# A nanobody against a DUF6378 protein, side chain by side chain

The target, a DUF6378 domain-containing protein: MSGETMLRHAASVVAERRKIYGEPAAAMAVVARRWSITLGRPITPAEVVLCLIDLKLARLGHDPKHQDSILDIAGYAAVLQEVGR

The starting nanobody: EVQLVESGGGLVQPGGSLRLSCAASGFEIELYNMYWVRQAPGKGLEWVSEIAYYSGSTKYPQSVRGRFTISRDNAKNTLYLQMNSLRPEDTAVYYCAKHEPGSWFSDFSGGPLVRGQGTLVTVSS

The predicted pose of the binder on its target:
């Protein structure tokens, strides 16, 4: 399977989610506030996205060829770029 | 704005064939896993085929393997199900489907299935 096809799919999902759920930065900021309360220290939106990527890396440690986790990392990398803007 | 419109259903005798079509709009069919599912009268939804976006590979349950073939025409943004050697048990409303995108916290590949209105296939003598 082409890496280009995977990236195009990830881009399509990002666009569709933005339309339905609004900007990803806003969603990650909400979770960052909740996690700051839970963990008792400031958590940034970028840290939220990095933790979501970590979940996918843990799955890939078990099965390095798991295509859905590879796709999720590509999608969350795009989200990470947007929260850093 | 995502729309899936199934067609091609009808009445057919056992052993006959039908080809179902699903015209998709609002997304590029080549970029998504696509499915056919069916619902027999009084029963729940049953998966009958899948075509994977990243490999084009196809999957079928044992009940239809060798008889049904999923395919797509990316230029026409259309999904197909070729059904051969039809049996009375294949009588159902057939739907094409794709995953809705889940929230920003959900897997990018997963989500609830969205389907069209369906097309009725009746296999009867």
């Amino acid at each position: 399977m082409s890496g280009e096809t995977m990236l195009r799919h990830a881009a399509s999902v990002v666009a569709e989610r933005r339309k339905i759920y609004g900007e990803p930065a806003a969603a990650m900021a909400v979770v960052a506030r909740r996690w700051s309360i839970t963990l008792g220290r400031p958590i940034t939106p970028a840290e939220v996205v990095l933790c979501l990527i970590d979940l996918k890396l843990a799955r890939l440690g078990h099965d390095p060829k798991h295509q859905d986790s590879i796709l999720d990392i590509a999608g969350y990398a795009a989200v990470l770029q947007e929260v850093g803007r | 704005e995502v729309q899936l419109v199934e067609s091609g259903g009808g009445l057919v005798q056992p052993g006959g064939s039908l080809r179902l079509s699903c015209a998709a709009s609002g997304f590029e069919i080549e970029l998504y896993n696509m499915y056919w599912v069916r619902q027999a009268p009084g029963k729940g939804l049953e998966w009958v085929s899948e075509i994977a976006y990243y490999s084009g590979s196809t999957k079928y349950p044992q009940s239809v393997r060798g008889r049904f073939t999923i395919s797509r025409d990316n230029a026409k943004n259309t999904l197909y199900l070729q059904m051969n050697s039809l049996r009375p048990e294949d009588t159902a409303v057939y739907y094409c489907a794709k995953h809705e995108p889940g929230s920003w916290f959900s897997d990018f590949s997963g989500g609830p299935l969205v389907r069209g209105q369906g097309t009725l296939v009746t296999v009867s003598s």

The site is mostly helical. The binder's first two loops, CDR1 and CDR2, meet the target's N-terminal helix around Arg8 and His9. The long CDR3 lies around target Arg17, between nonpolar residues such as Ala27 and Met28 and the acidic Asp68 and Asp72. Numbering runs sequentially along each chain, with no antibody scheme applied.

Every structure and outcome here is predicted, and none is measured. Each round makes substitutions in the current lead, the best design so far, and they carry forward only if the variant ranks better.

## The CDR1 edge and the CDR3 aromatics

Round 1 makes p.Tyr32Phe in CDR1, and the ranking is about the same. Removing the hydroxyl costs hydrogen bonds to target Ser12 and Glu16, but the ring stays against His9 and Ser12 and now reaches Val13. The added nonpolar contact may offset the loss.

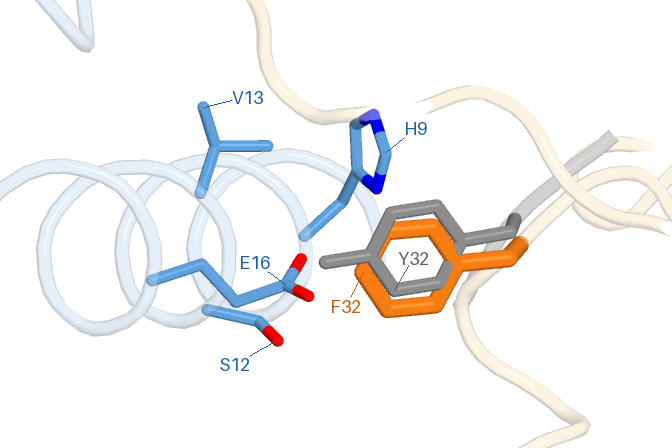
Binder p.Tyr32Phe, with the old side chain gray, the new one orange, and target His9, Ser12, Val13 and Glu16 blue. Dashes in these pictures mark polar contacts in a single prediction; some don't hold up in repeat predictions, and the text doesn't count them.

Round 2, p.Trp104Met in CDR3, gives a poorer predicted binder. The tryptophan nestles among target Val14, Arg17, Arg18, Pro24, Ala27 and Val79 and hydrogen-bonds to the Gly22 backbone. With methionine, the binder cannot be placed reliably. A slim, flexible chain probably replaces neither the broad ring nor its hydrogen bond donor.

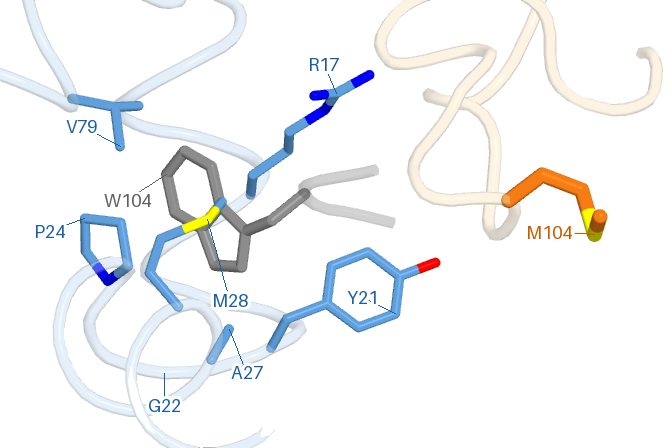
p.Trp104Met laid onto the earlier pose, near target Arg17, Gly22, Pro24 and Val79.

Round 3 tries p.Phe108Met, with a neutral predicted effect. Methionine gives up packing against target Val14, Asp72 and Tyr76 but keeps Val13, Arg17, Leu71 and Gly75, along with its backbone hydrogen bond to Asp72. This patch apparently does not require a ring.

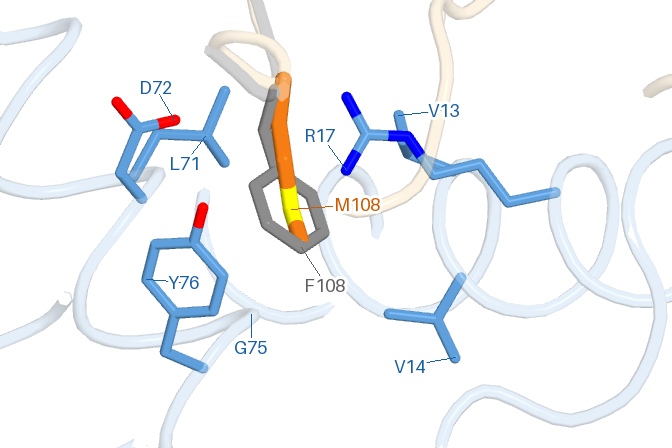
p.Phe108Met among target Val13, Arg17, Leu71 and Asp72.

In round 4, p.Phe108Leu ranks better and becomes the current lead. Leucine touches only target Val13, Asp68 and Leu71, and the bond to Asp72 is gone, so local contacts do not explain the gain. It may come from adjustments elsewhere: binder Tyr53 now hydrogen-bonds to target Asp68, and binder Glu100 meets target Ile20.

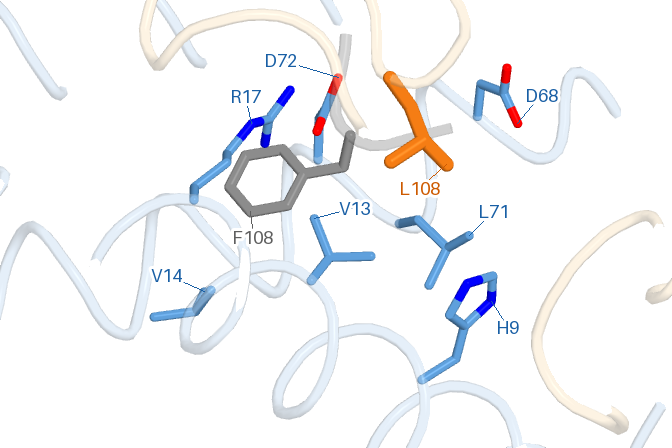
p.Phe108Leu beside target Val13, Asp68, Leu71 and Asp72.

## The CDR3 loop around target Arg17

Round 5 combines p.Pro101Ser, p.Gly102Glu and p.Phe105Trp, and the predicted effect is strongly negative. In the lead, Pro101 rests on target Glu16, Arg17 and Ile20, the Gly102 backbone bonds to Arg17, and Phe105 covers target Ala27, Met28, Val31 and Leu52. No dependable complex emerges. Replacing proline and glycine could reshape the loop, or tryptophan could crowd the patch.

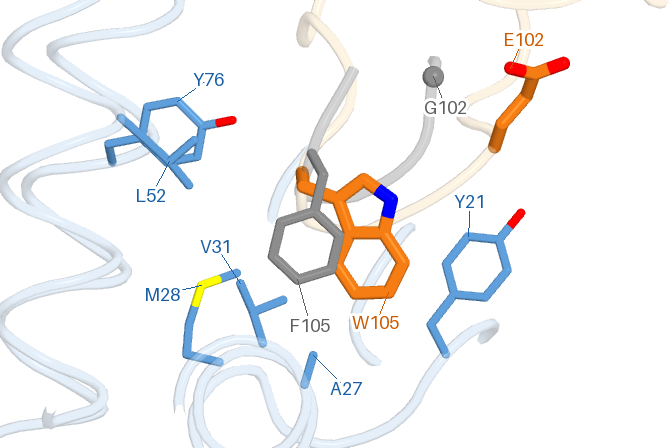
p.Phe105Trp and p.Gly102Glu with target Tyr21, Ala27, Met28 and Val31.

Round 6 brings p.Ser103Asp, p.Trp104Phe and p.Asp107Gly, and ranks far worse, leaving the binding arrangement uncertain. Ser103 normally lies against target Tyr21, while Asp107 forms salt bridges with target Lys56 and Arg59. The variant relocates a negative charge, shrinks the ring at 104 and adds a flexible glycine, any of which might contribute.

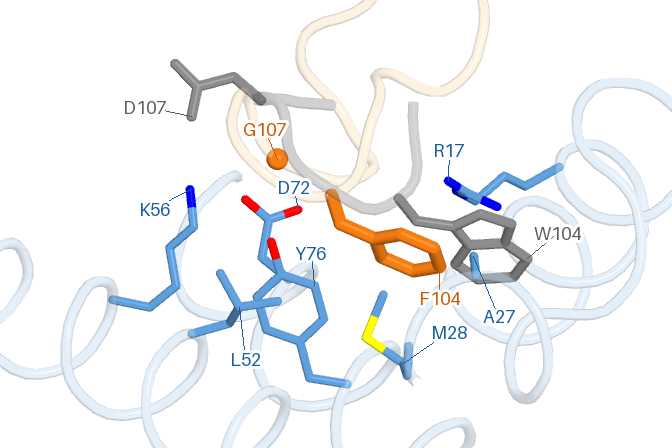
p.Trp104Phe and p.Asp107Gly with target Arg17, Ala27, Lys56 and Asp72.

With p.Tyr54Thr, p.Phe105Ile and p.Leu108Glu, round 7 ranks about level with the lead. In CDR2, Thr54 keeps tyrosine's contacts with target Met1 and Gln67. Ile105 holds target Met28 and Val31 but loses Ala27 and Leu52, and Glu108 finds no lasting partner. The backbone bonds from binder Ser103 and Ser106 to target Arg17 also vanish. The contacts do not explain why these losses are tolerated.

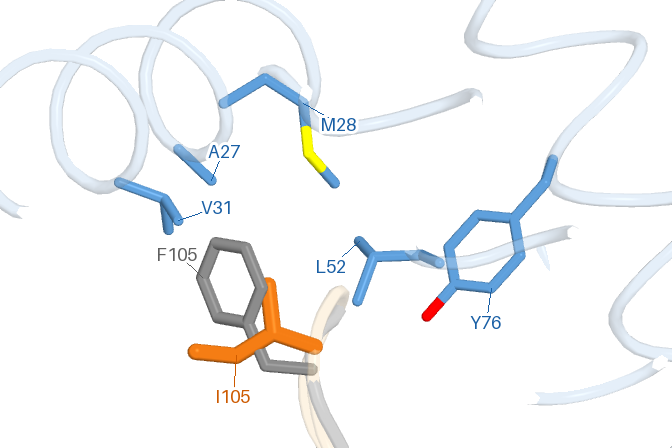
p.Phe105Ile facing target Ala27, Met28, Val31 and Leu52.

Round 8 introduces p.Lys98Tyr, p.Ser103Asn and p.Phe105Arg, producing a much poorer predicted binder with no trustworthy placement. Tyrosine cannot reproduce the salt bridge from binder Lys98 to target Glu16, and asparagine adds bulk beside target Tyr21. Arginine brings charge to a nonpolar patch, a plausible penalty that this round does not isolate.

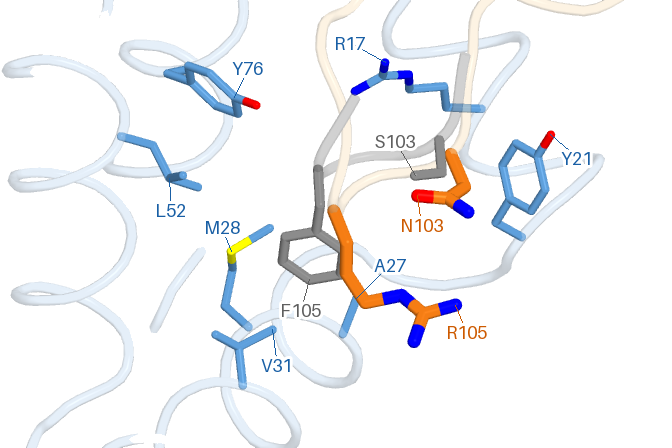
p.Phe105Arg and p.Ser103Asn with target Arg17, Tyr21, Met28 and Val31.

## CDR1, CDR2 and the target's first helix

Round 9 makes p.Leu31Trp in CDR1, and the predicted effect is negative. Leucine lies against target Arg8 and His9, with a backbone hydrogen bond to His9. The variant's position on the target is unresolved, suggesting that the larger ring is hard to accommodate in this version of the binder.

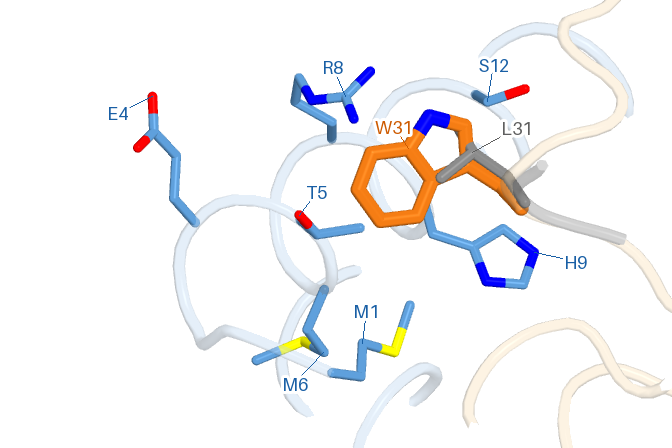
p.Leu31Trp laid onto the earlier pose, near target Thr5, Arg8, His9 and Ser12.

In round 10, p.Leu31Thr, p.Tyr54Phe and p.Ser106Tyr together rank far worse, and no convincing complex forms. Threonine offers target Arg8 and His9 less nonpolar surface, and binder position 54 loses its hydroxyl. Ser106, whose backbone bonds to target Arg17, becomes a bulky aromatic that may distort CDR3. Their effects cannot be separated.

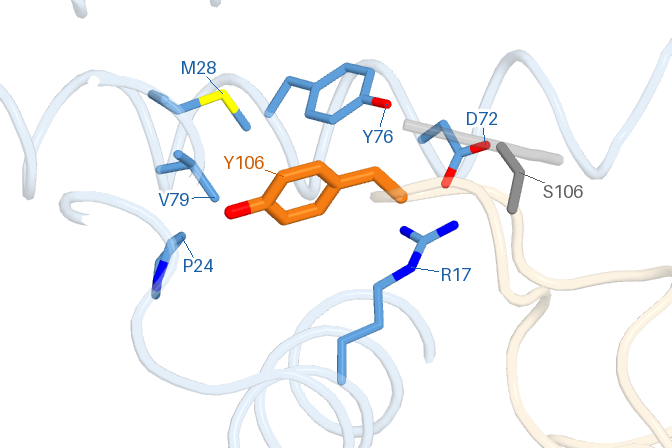
p.Ser106Tyr laid onto the earlier pose, near target Arg17, Met28, Asp72 and Tyr76.

Round 11 tests p.Tyr32Ser, p.Tyr54Val and p.Gly102Asn, a far poorer predicted binder whose contacts cannot be assigned with confidence. It removes the rings that meet target His9, Met1 and Gln67, and adds a side chain where glycine approaches target Arg17. Round 5 also replaces Gly102, hinting that the loop needs glycine's small size or backbone freedom, though neither round tests that alone.

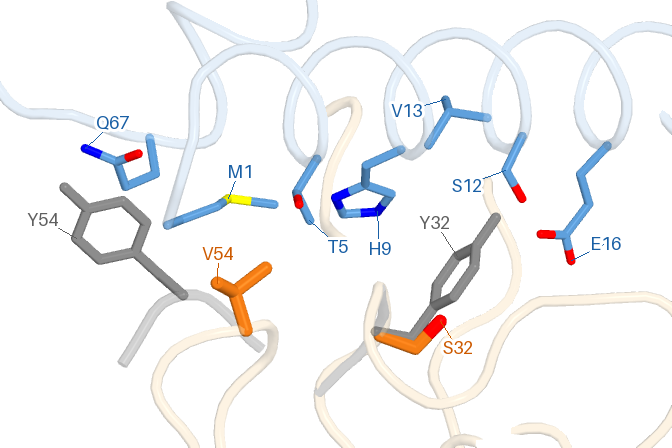
p.Tyr54Val and p.Tyr32Ser laid onto the earlier pose, near target Met1, His9, Glu16 and Gln67.

## The acidic side chains of CDR3

Round 12, p.Asp107Pro, leaves the ranking essentially unchanged. The salt bridges to target Lys56 and Arg59 disappear, and proline only grazes Arg17, Lys56 and Asp72. Those bridges may be worth little overall, since charged groups must shed water to pair up.

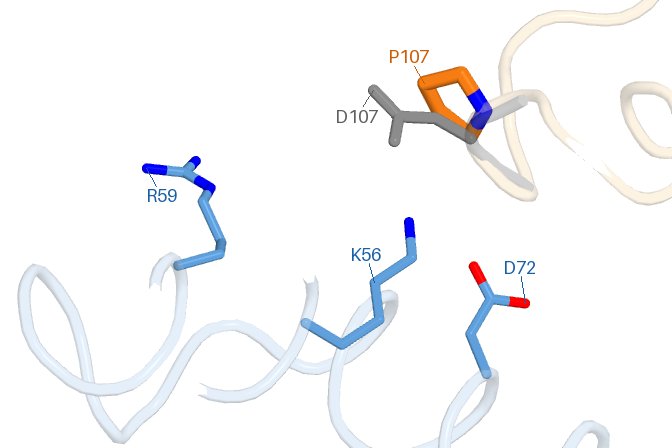
p.Asp107Pro beside target Lys56, Arg59 and Asp72.

In round 13, p.Glu100Phe ranks worse. Both side chains lean on target Ile20, so the ring finds no new partner. Elsewhere, binder Asp107 regains a backbone bond to target Arg17, while binder Tyr53 loses its bond to target Asp68 and Ser103 leaves target Tyr21. These mixed shifts offer no clear cause.

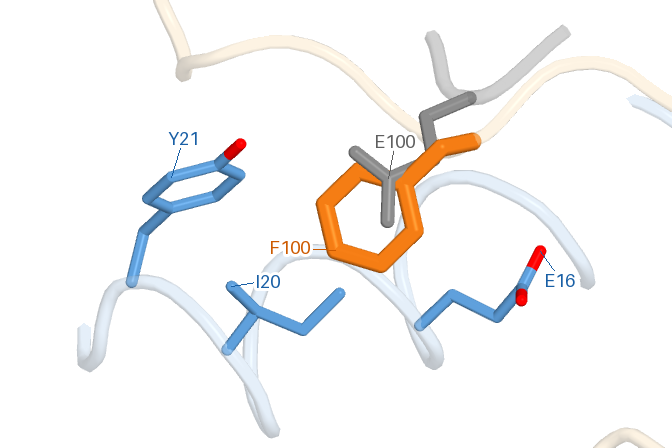
p.Glu100Phe beside target Glu16, Ile20 and Tyr21.

## The surface around target His9 and Asp68

Round 14 joins p.Ile29Val, p.Leu31Trp and p.Asp107Pro, giving a better predicted binder that becomes the current lead. Trp31 keeps leucine's contacts and adds target Ser12, while Pro107 trades salt bridges for glancing contact. In CDR2, Tyr53 reaches target Gln67 and the Asp68 backbone, and Tyr54 hydrogen-bonds to target His9. Binder Glu28 and Glu30 lose their salt bridges to target Arg8.

Alone, Trp31 is unfavorable and Pro107 neutral. Binder position 29 has no steady target contact before or after, but the smaller valine might help CDR1 accommodate tryptophan. The credit belongs to the combination.

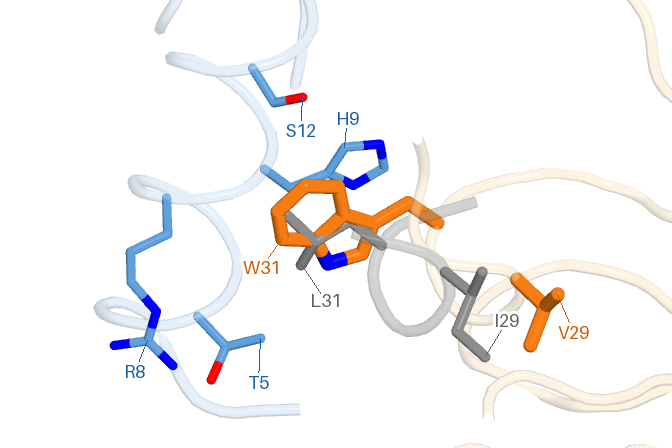
p.Leu31Trp and p.Ile29Val with target Thr5, Arg8, His9 and Ser12.

Round 15 applies p.Pro101His, p.Leu108Ile and p.Gly111Glu, with a large negative predicted effect. His101 keeps most of proline's contacts but leaves target Glu16, which also loses its salt bridge to binder Lys98. Ile108 exchanges target Val13 for His9 and Leu71. Glu111 has no stable partner where glycine brushes target Tyr21. An altered loop shape is one possible explanation.

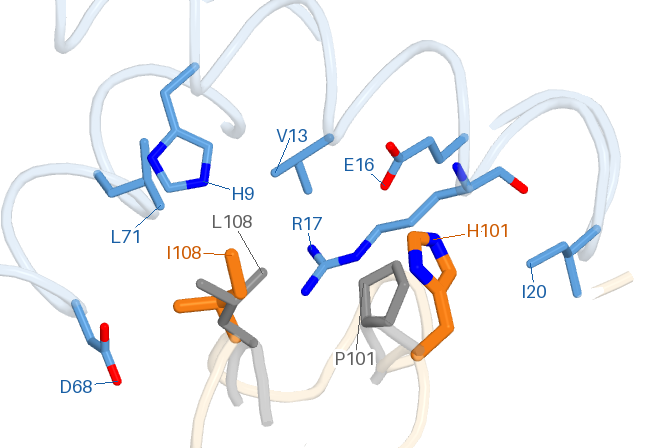
p.Leu108Ile and p.Pro101His with target His9, Glu16, Ile20 and Leu71.

Round 16, p.Leu108Phe, ranks better and takes over as the current lead. The restored ring keeps target Val13 and Asp68 and adds His9 and Leu71, and its backbone bonds to Asp72 again. Binder Ser109 gains a backbone bond to target Asp68. This reverses round 4, suggesting that the substitutions from round 14 change what fits here, perhaps through neighboring Pro107.

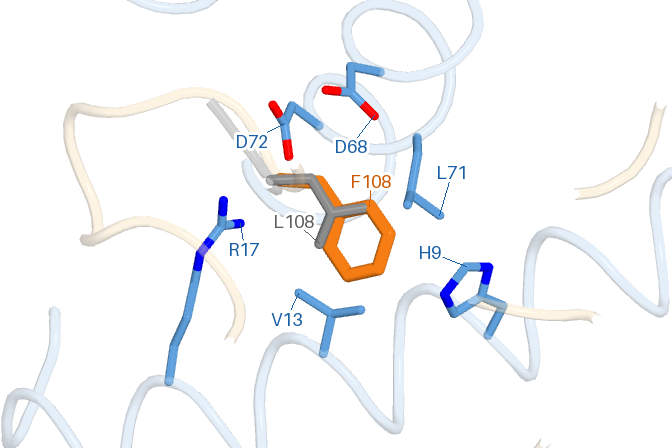
p.Leu108Phe among target His9, Val13, Asp68, Leu71 and Asp72.

Round 17 makes p.Val29Ile, p.Tyr32Arg and p.Ser103Asp, and the result is a poorer predicted binder. Arg32 turns tyrosine's hydrogen bond with target Glu16 into a salt bridge and also engages Ser12 and Val13. However, Asp103 loses the backbone bond to target Arg17, and binder Tyr53 loses its bonds to target Asp68. Ile29 remains off the target but may suit binder Trp31 less well. An attractive new charge pair does not guarantee a net gain.

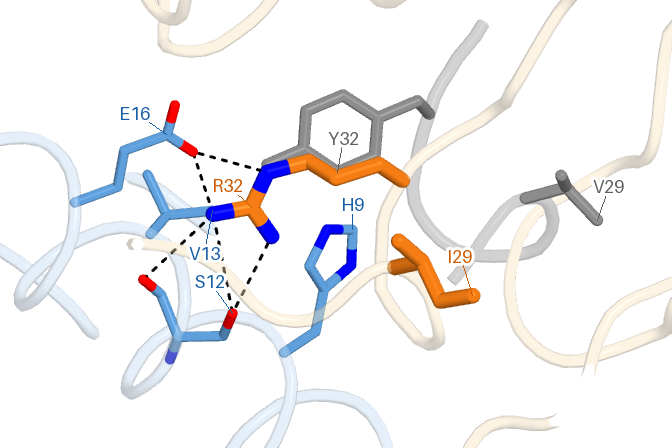
p.Tyr32Arg and p.Val29Ile with target His9, Ser12, Val13 and Glu16.

For p.Tyr54Ala in round 18, the predicted effect is negative. Tyrosine spans target Met1, Met6, His9 and Gln67 and hydrogen-bonds to His9, whereas alanine reaches only Gln67. The tolerance of threonine in round 7 may reflect tyrosine's smaller role in that earlier lead.

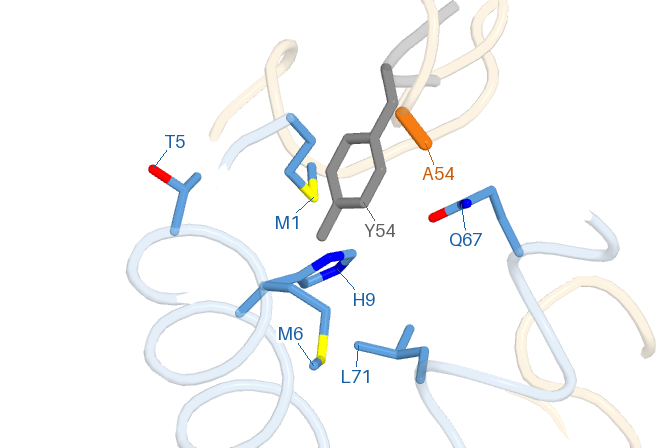
p.Tyr54Ala beside target Met1, Met6, His9 and Gln67.

## The whole interface

The best design is the lead from round 16, which ranks far better than the start. It carries p.Ile29Val, p.Leu31Trp and p.Asp107Pro, with position 108 back at phenylalanine.

Its sequence: EVQLVESGGGLVQPGGSLRLSCAASGFEVEWYNMYWVRQAPGKGLEWVSEIAYYSGSTKYPQSVRGRFTISRDNAKNTLYLQMNSLRPEDTAVYYCAKHEPGSWFSPFSGGPLVRGQGTLVTVSS

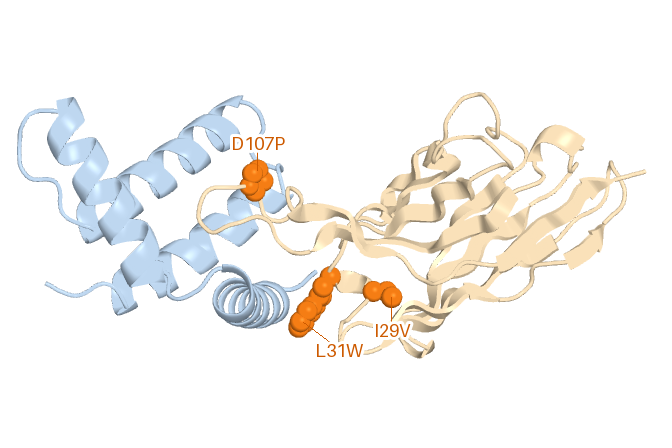
The final complex, with the target pale blue, the binder pale orange and side chains that differ from the start as orange spheres.

The predictions favor a CDR3 anchored by tryptophan at 104, which combines broad packing with a hydrogen bond to the target's Gly22 backbone. A nonpolar residue at 105 suits target Met28 and Val31. Pro101, Gly102, Ser103 and Ser106 present their backbones to target Tyr21 and Arg17 and appear worth keeping, although the evidence comes only from combined substitutions. Position 108 is more tolerant, with leucine or phenylalanine preferred according to the rest of the binder.

Around target His9, the favored binder surface is aromatic: Tyr53 bonded to target Asp68, a full-sized Tyr54, and Trp31 when accompanied by Val29 and Pro107. Salt bridges to target Arg8, Lys56 and Arg59 appear dispensable. The predictions argue against shrinking binder Trp104, cutting Tyr54 to alanine, placing phenylalanine at 100 or adding Trp31 alone. More tentatively, they also disfavor charge at 105 and bulk in the small residues surrounding target Arg17.